Fitting a minibinder to a PKD domain-containing protein

How does a small helical protein grip a surface that is mostly greasy but interrupted by an acidic side chain and exposed backbone? That is the problem posed by a largely helical site on this PKD domain-containing protein from Chitinophagaceae. All structures and outcomes here are model predictions, not experimental findings.

Target sequence: MLAAIATISSCSKAIDCVLEGATTSISATKDASNVKQYTFKPGYLGSHSVSTVDWDFGDGQKTTTTGVASVVHTYATAGTKQVKATIKIKNKNKTCSAMPQKAVEVQ

Starting binder: SSYKDMWERALKMIKETIKRLKEKGYDENAIENLEELYEILEEYGPDAAEEIADQLAEIYKVARKLAAS

The two are predicted to dock like this:
């Protein structure tokens, strides 16, 4: 009984979290004055809320932000950087995690 | 009855949305998550549709948002 309920609940939680993840994205905007500086912002089209975002800028640098706050990062070198965001989403009584990625060509 | 129809329509909507996202060059993240969702629904089959009816309805809403963006 409890095991069966937990199994069904686990399936519905997996569906819910995959749906949240499908709505996530990374916005990357190059600075007008510094070609190596970017503003990154997490995207989310769902109906719940983003709690934290762990950023990996693809150059060994990392940081954590809260909510949908933007973060400014300046690269030391040119090249293709694989940016990753681990976005934590509060969906009622559970937390979902999504990991969108974006390749940024730094000049 | 209608739950099986909801399940079938959700699968169809997921496939159509994946197709549109691939045509628009959308973020690979959305496509990968929708493909995973399709596999989950197929494994559970239509007999479980009543238990996940709220999720089936949410799939439709999310798919429409992704297709519109």

The binder's second and third helices lie against target Ile15, Val18, Leu19 and Ala22. Binder Asn29 hydrogen-bonds to target Gly21 and Thr24, and binder Gln55 to target Asp16. Each step mutates the parent sequence, meaning the best binder so far, and is judged against it.

Would p.Ile40Val/p.Gln55Glu/p.Leu66Lys be a setback for this binder? Ile40 and Gln55 meet target Ile15, Gln55 also bonds to target Asp16, and Leu66 covers target Ala22. Yes, predicted binding worsens sharply, and no reliable complex emerges. Placing an acid beside Asp16 while weakening hydrophobic contacts may be responsible, though the mutations cannot be separated.

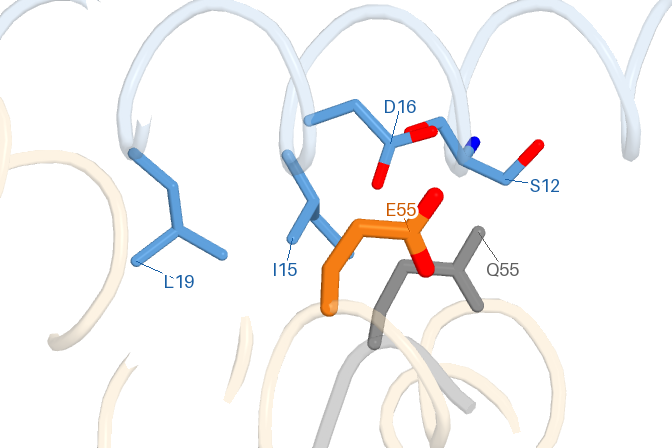
The p.Gln55Glu variant overlaid on the earlier pose, with the old side chain gray, the new one orange, and target Ser12, Ile15, Asp16 and Leu19 blue. Throughout, dashed lines are the polar contacts of just the one model drawn; a bond that most other predictions lack is treated as absent in the text.

Should p.Tyr26Lys/p.Ala57Ile/p.Glu58Asp be avoided? Of the old residues, only Glu58 has a steady contact, with target Leu19. No, the set boosts predicted binding and becomes the parent sequence. Lys26 and Ile57 make no lasting contact, and Asp58 sits near the like charge of target Asp16, so the contacts do not explain the gain.

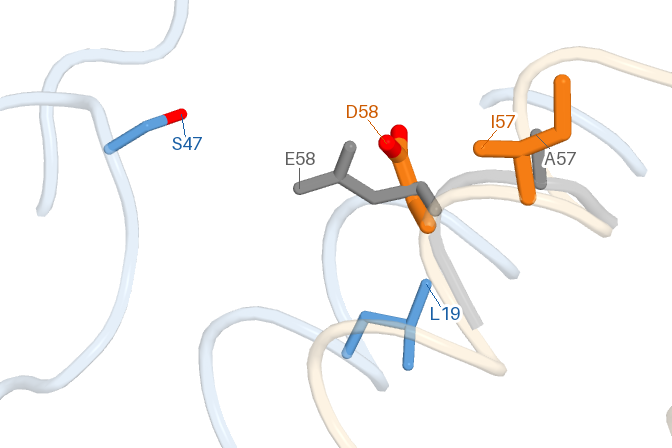
Binder p.Glu58Asp/p.Ala57Ile with target Leu19 and Ser47.

Is binding tighter, looser or the same with p.Ala30His/p.Leu34Tyr? Both original residues, in the second helix, just graze target Ala22. Much looser, by prediction. His30 bonds to the backbone of target Ala22 and Thr24, and Tyr34 leans on Ala22, but binder Asn29 loses its bond to target Gly21. The larger side chains may crowd a close-fitting region.

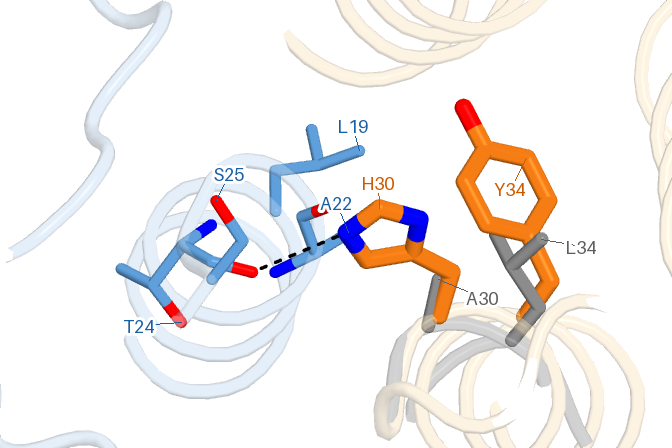
Binder p.Ala30His/p.Leu34Tyr with target Leu19, Ala22, Thr24 and Ser25.

If p.Leu37Val/p.Tyr44Gly were built, would it beat the parent sequence? Leu37 rests on target Ile15 and Leu19, and Tyr44 on target Cys11. Probably not; they are predicted to be about even, and the parent stays. Val37 meets target Val18 and Leu19, while Gly44 only brushes target Ile8. Valine apparently preserves enough hydrophobic contact, and the tyrosine ring seems dispensable.

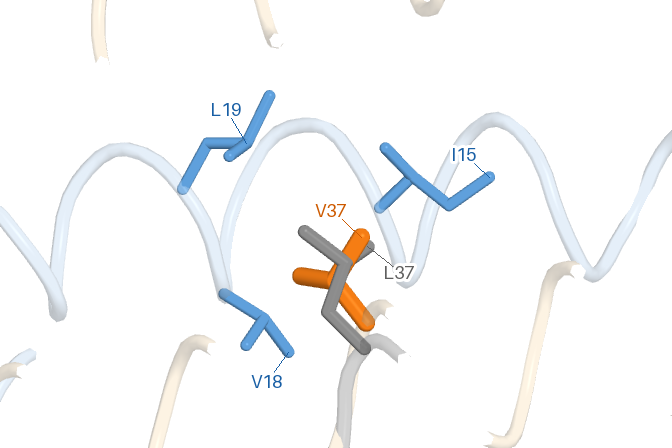
Binder p.Leu37Val with target Ile15, Val18 and Leu19.

Would p.Asp27Glu/p.Leu34Arg/p.Glu36Tyr set the binder back? Asp27 and Leu34 lightly touch target Thr24 and Ala22, respectively, and Glu36 lies against target Val18. Yes, modelled binding worsens greatly. Arg34 bonds to the target Ala22 backbone, while Glu27 and Tyr36 merely skim target Lys102 and Val18. The binder shifts, and its Asn29 loses the bonds to target Gly21 and Thr24, which the new bond seemingly cannot replace.

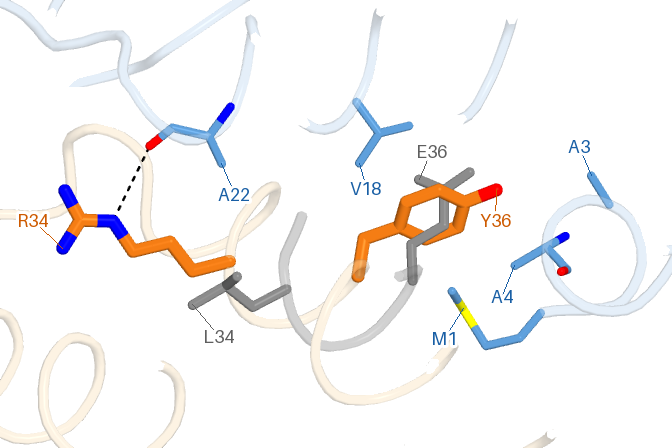
Binder p.Glu36Tyr/p.Leu34Arg with target residues including Val18 and Ala22.

Should p.Asn33Phe be avoided? Asn33, in the second helix, nestles against target Val18, Gly21 and Ala22. Yes, predicted binding drops steeply. Phe33 keeps those neighbors and reaches target Ala98, so the contacts alone do not explain the loss. Glycine and alanine let a helix approach closely, and that spot may specifically suit a compact, neutral amide.

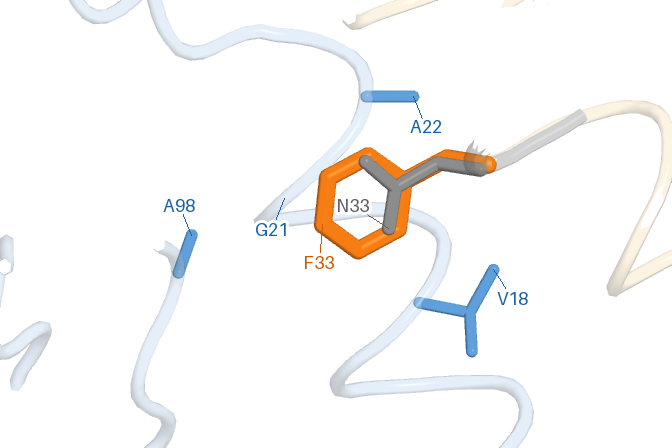
Binder p.Asn33Phe with target Val18, Gly21, Ala22 and Ala98.

What is the verdict on p.Asp5Glu: tighter, looser or the same? Asp5, in the first helix, has no consistent target contact. About the same, as computed, so it is not kept. Glu5 preserves the charge and also stays clear of the target. Binder Ile52 picks up target Ser12, with no evident benefit.

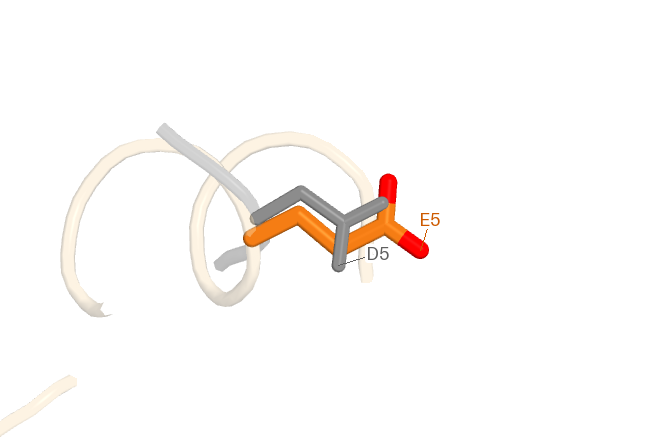
Binder p.Asp5Glu, with no target residue near enough to draw.

Assuming p.Asn33Leu/p.Ile40Val were made, would it outdo the parent sequence? Asn33 faces target Val18, Gly21 and Ala22, and Ile40 covers target Ile15. Probably not; it is predicted to fall far short. Leu33 keeps the same neighbors, but Val40 slips off Ile15, only grazing target Leu2 and Cys11, and binder Glu36 leaves target Val18. Either the missing amide or the shorter hydrophobic side chain could be costly.

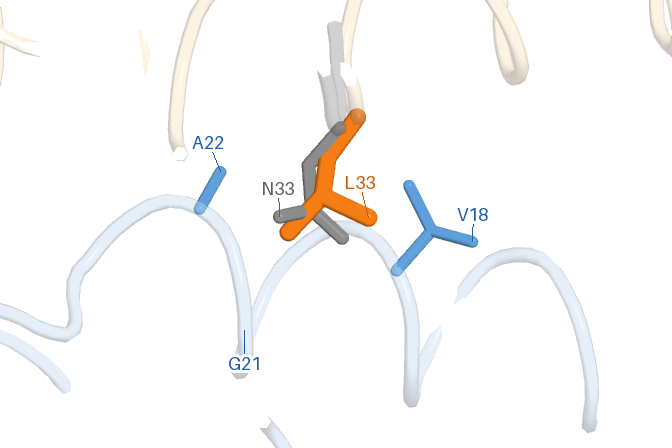
Binder p.Asn33Leu with target Val18, Gly21 and Ala22.

Would p.Lys24Arg be a move backward? Lys24, in the first helix, makes no lasting contact with the target. No, it is a predicted advance and joins the parent sequence. Arg24 keeps the positive charge and has no steady partner on the target either, leaving the gain unexplained by contacts.

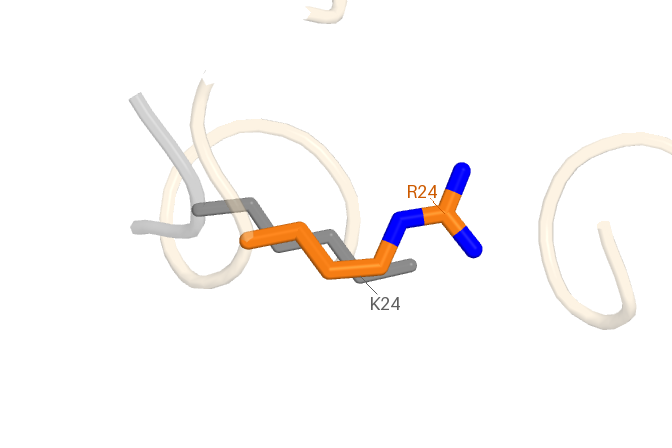
Binder p.Lys24Arg, with no target residue within drawing range.

Is p.Gln55Thr one to avoid? Gln55, in the third helix, now spans target Ser12, Ile15 and Asp16, hydrogen-bonding to the last. Yes, computed binding drops. Thr55 retains Ile15 and the bond but covers less of this patch, and binder Leu37 loses target Leu19. Reach probably matters here as well as hydrogen bonding.

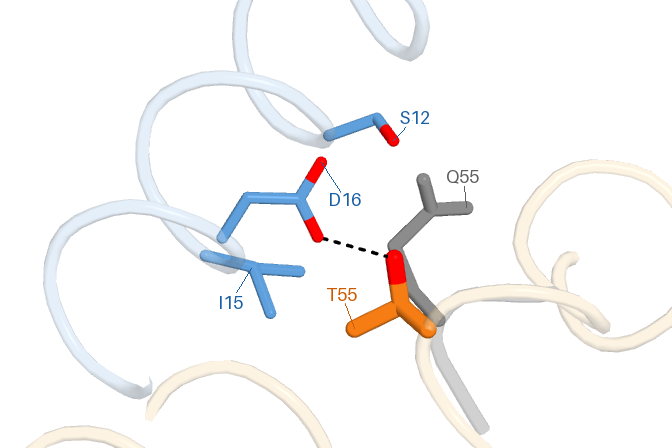
Binder p.Gln55Thr with target Ser12, Ile15 and Asp16.

Does p.Asn33Leu/p.Glu36Pro/p.Leu37Ile make binding tighter, looser or the same? Asn33 adjoins target Gly21 and Ala22, Glu36 meets target Val18, and Leu37 bridges target Ile15 and Leu19. Far looser, in the prediction, with no dependable placement on the target. Proline lacks the backbone hydrogen a helix needs and may distort this one, although losing Asn33 could suffice.

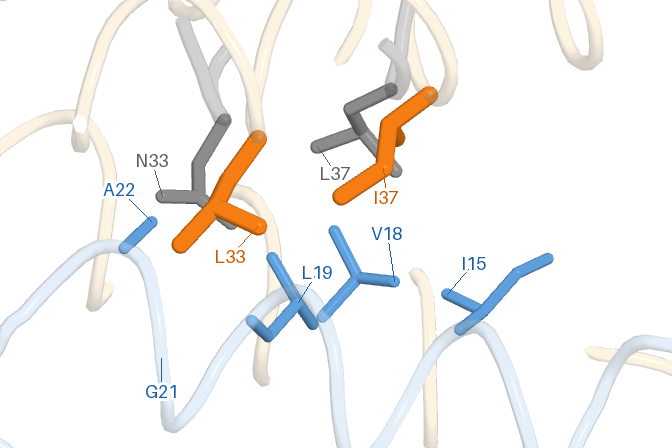
Binder p.Asn33Leu/p.Leu37Ile with target Ile15, Val18, Leu19, Gly21 and Ala22.

If p.Tyr44Val/p.Ala67Val were built, would it beat the parent sequence? Tyr44 lies against target Ile8 and Cys11, while Ala67 has no regular contact. Most likely, yes; predicted binding improves, and both mutations are carried forward. Val44 keeps Cys11, and Val67 stays off the interface. A ring again seems unnecessary at position 44, but neither mutation can be credited alone.

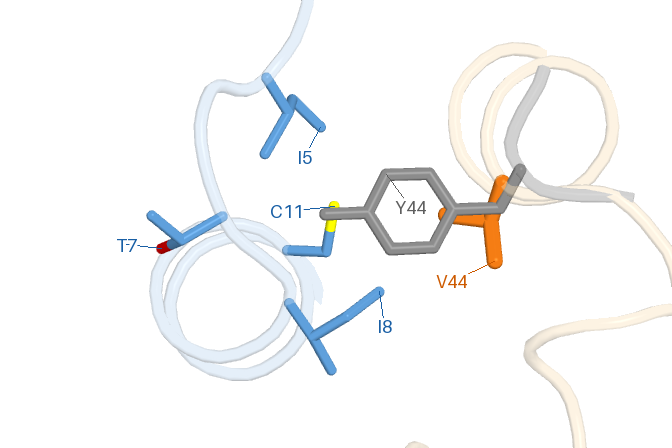
Binder p.Tyr44Val with target Ile5, Thr7, Ile8 and Cys11.

Would p.Asn33Val/p.Leu37Ser be a setback? Asn33 sits against target Val18, Gly21 and Ala22, and Leu37 against target Ile15 and Leu19. Yes, predicted binding worsens severely, and the model finds no trustworthy arrangement. The pair removes the amide and puts a small polar group against greasy side chains, and either could hurt.

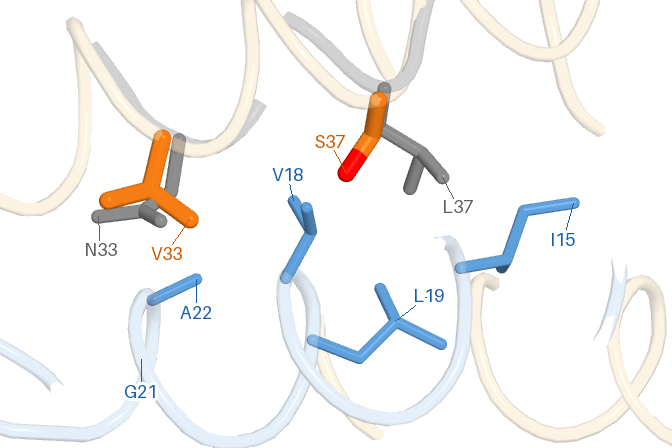
Binder p.Asn33Val/p.Leu37Ser with target Ile15, Val18, Leu19, Gly21 and Ala22.

Should p.Ala48Tyr/p.Asp58Asn/p.Ala63Leu be avoided? Ala48, in a loop, skims target Ile8, Asp58 is near target Asp16, and Ala63 has no steady contact. Not necessarily; the set is predicted to be neutral, though it is not kept. Tyr48 settles on Ile8, Asn58 meets target Leu19, and Leu63 remains uninvolved, while binder Val62 loses target Thr23. Either the charge repulsion is minor or other changes offset its removal.

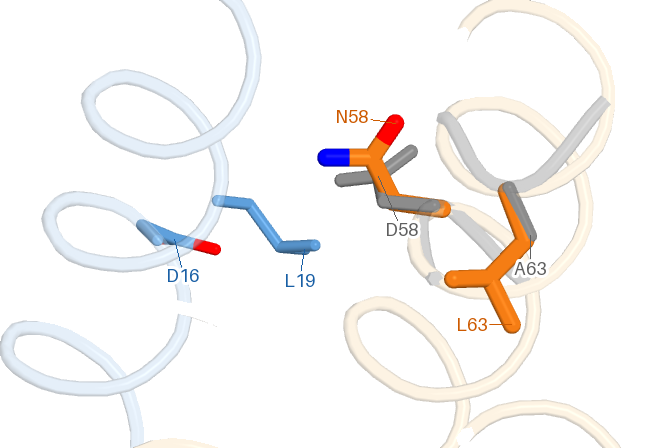
Binder p.Asp58Asn/p.Ala63Leu with target Asp16 and Leu19.

What is the verdict on p.Asn33Glu: tighter, looser or the same? Asn33 still fits against target Val18, Gly21 and Ala22. Much looser, as modelled, with no credible docking. A longer, charged side chain probably suits this snug, nonpolar spot poorly, so polarity alone seems no substitute for asparagine.

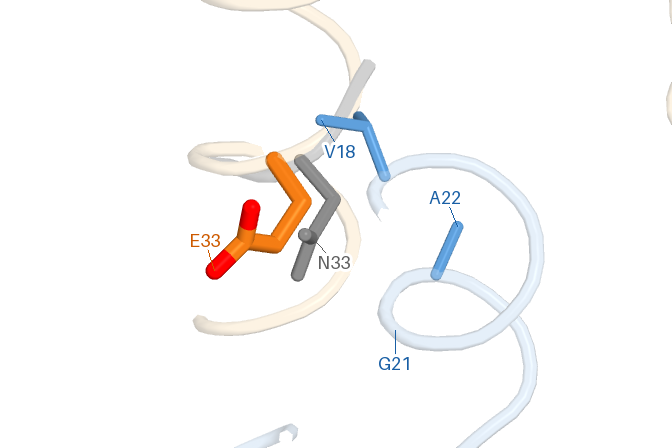
The p.Asn33Glu variant overlaid on the earlier pose, with target Val18, Gly21 and Ala22.

Assuming p.Tyr3Glu/p.Gln55Met were made, would it outdo the parent sequence? Tyr3 has no stable target contact, while Gln55 touches target Ser12 and Ile15 and bonds to target Asp16. Probably not; it is expected to fall far short. Met55 keeps Ser12 and Ile15 but loses the bond, a plausible cause. Glu3 stays off the target but could affect the binder's fold.

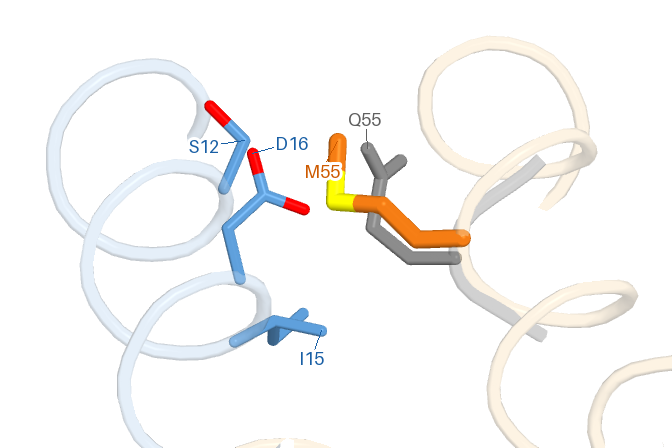
Binder p.Gln55Met with target Ser12, Ile15 and Asp16.

The best design overall carries p.Lys24Arg/p.Tyr26Lys/p.Tyr44Val/p.Ala57Ile/p.Glu58Asp/p.Ala67Val. It is predicted to bind far better than the starting binder, with a confidently modelled interface.

Final binder: SSYKDMWERALKMIKETIKRLKERGKDENAIENLEELYEILEEVGPDAAEEIADQLIDIYKVARKLVAS

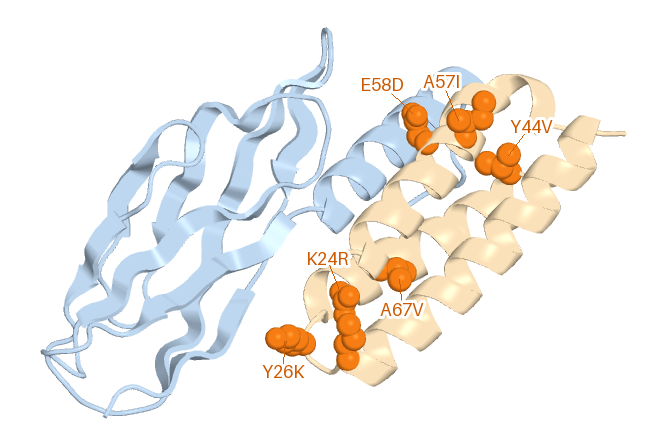
The whole final complex, with the target pale blue, the binder pale orange, and side chains that differ from the start as orange spheres.

For this target, the predictions favor a hydrophobic core of binder Leu37, Ile40, Ile52, Ile59, Val62 and Leu66 over target Ile15, Leu19, Ala22 and Thr23, though none is tested alone. They also favor neutral amides on the binder: Asn29 bonding to target Gly21 and Thr24, Asn33 fitting against target Val18, Gly21 and Ala22, and Gln55 combining reach with a bond to target Asp16. Valine suffices at binder position 44, and position 58 tolerates an acid or an amide.

The predictions argue against replacing binder Asn33 or Gln55, disturbing the bonds of Asn29, and, less certainly, adding bulk at binder positions 30 and 34 or proline within the second helix. Extra contacts do not ensure better predicted binding, and positions away from the interface are worth varying.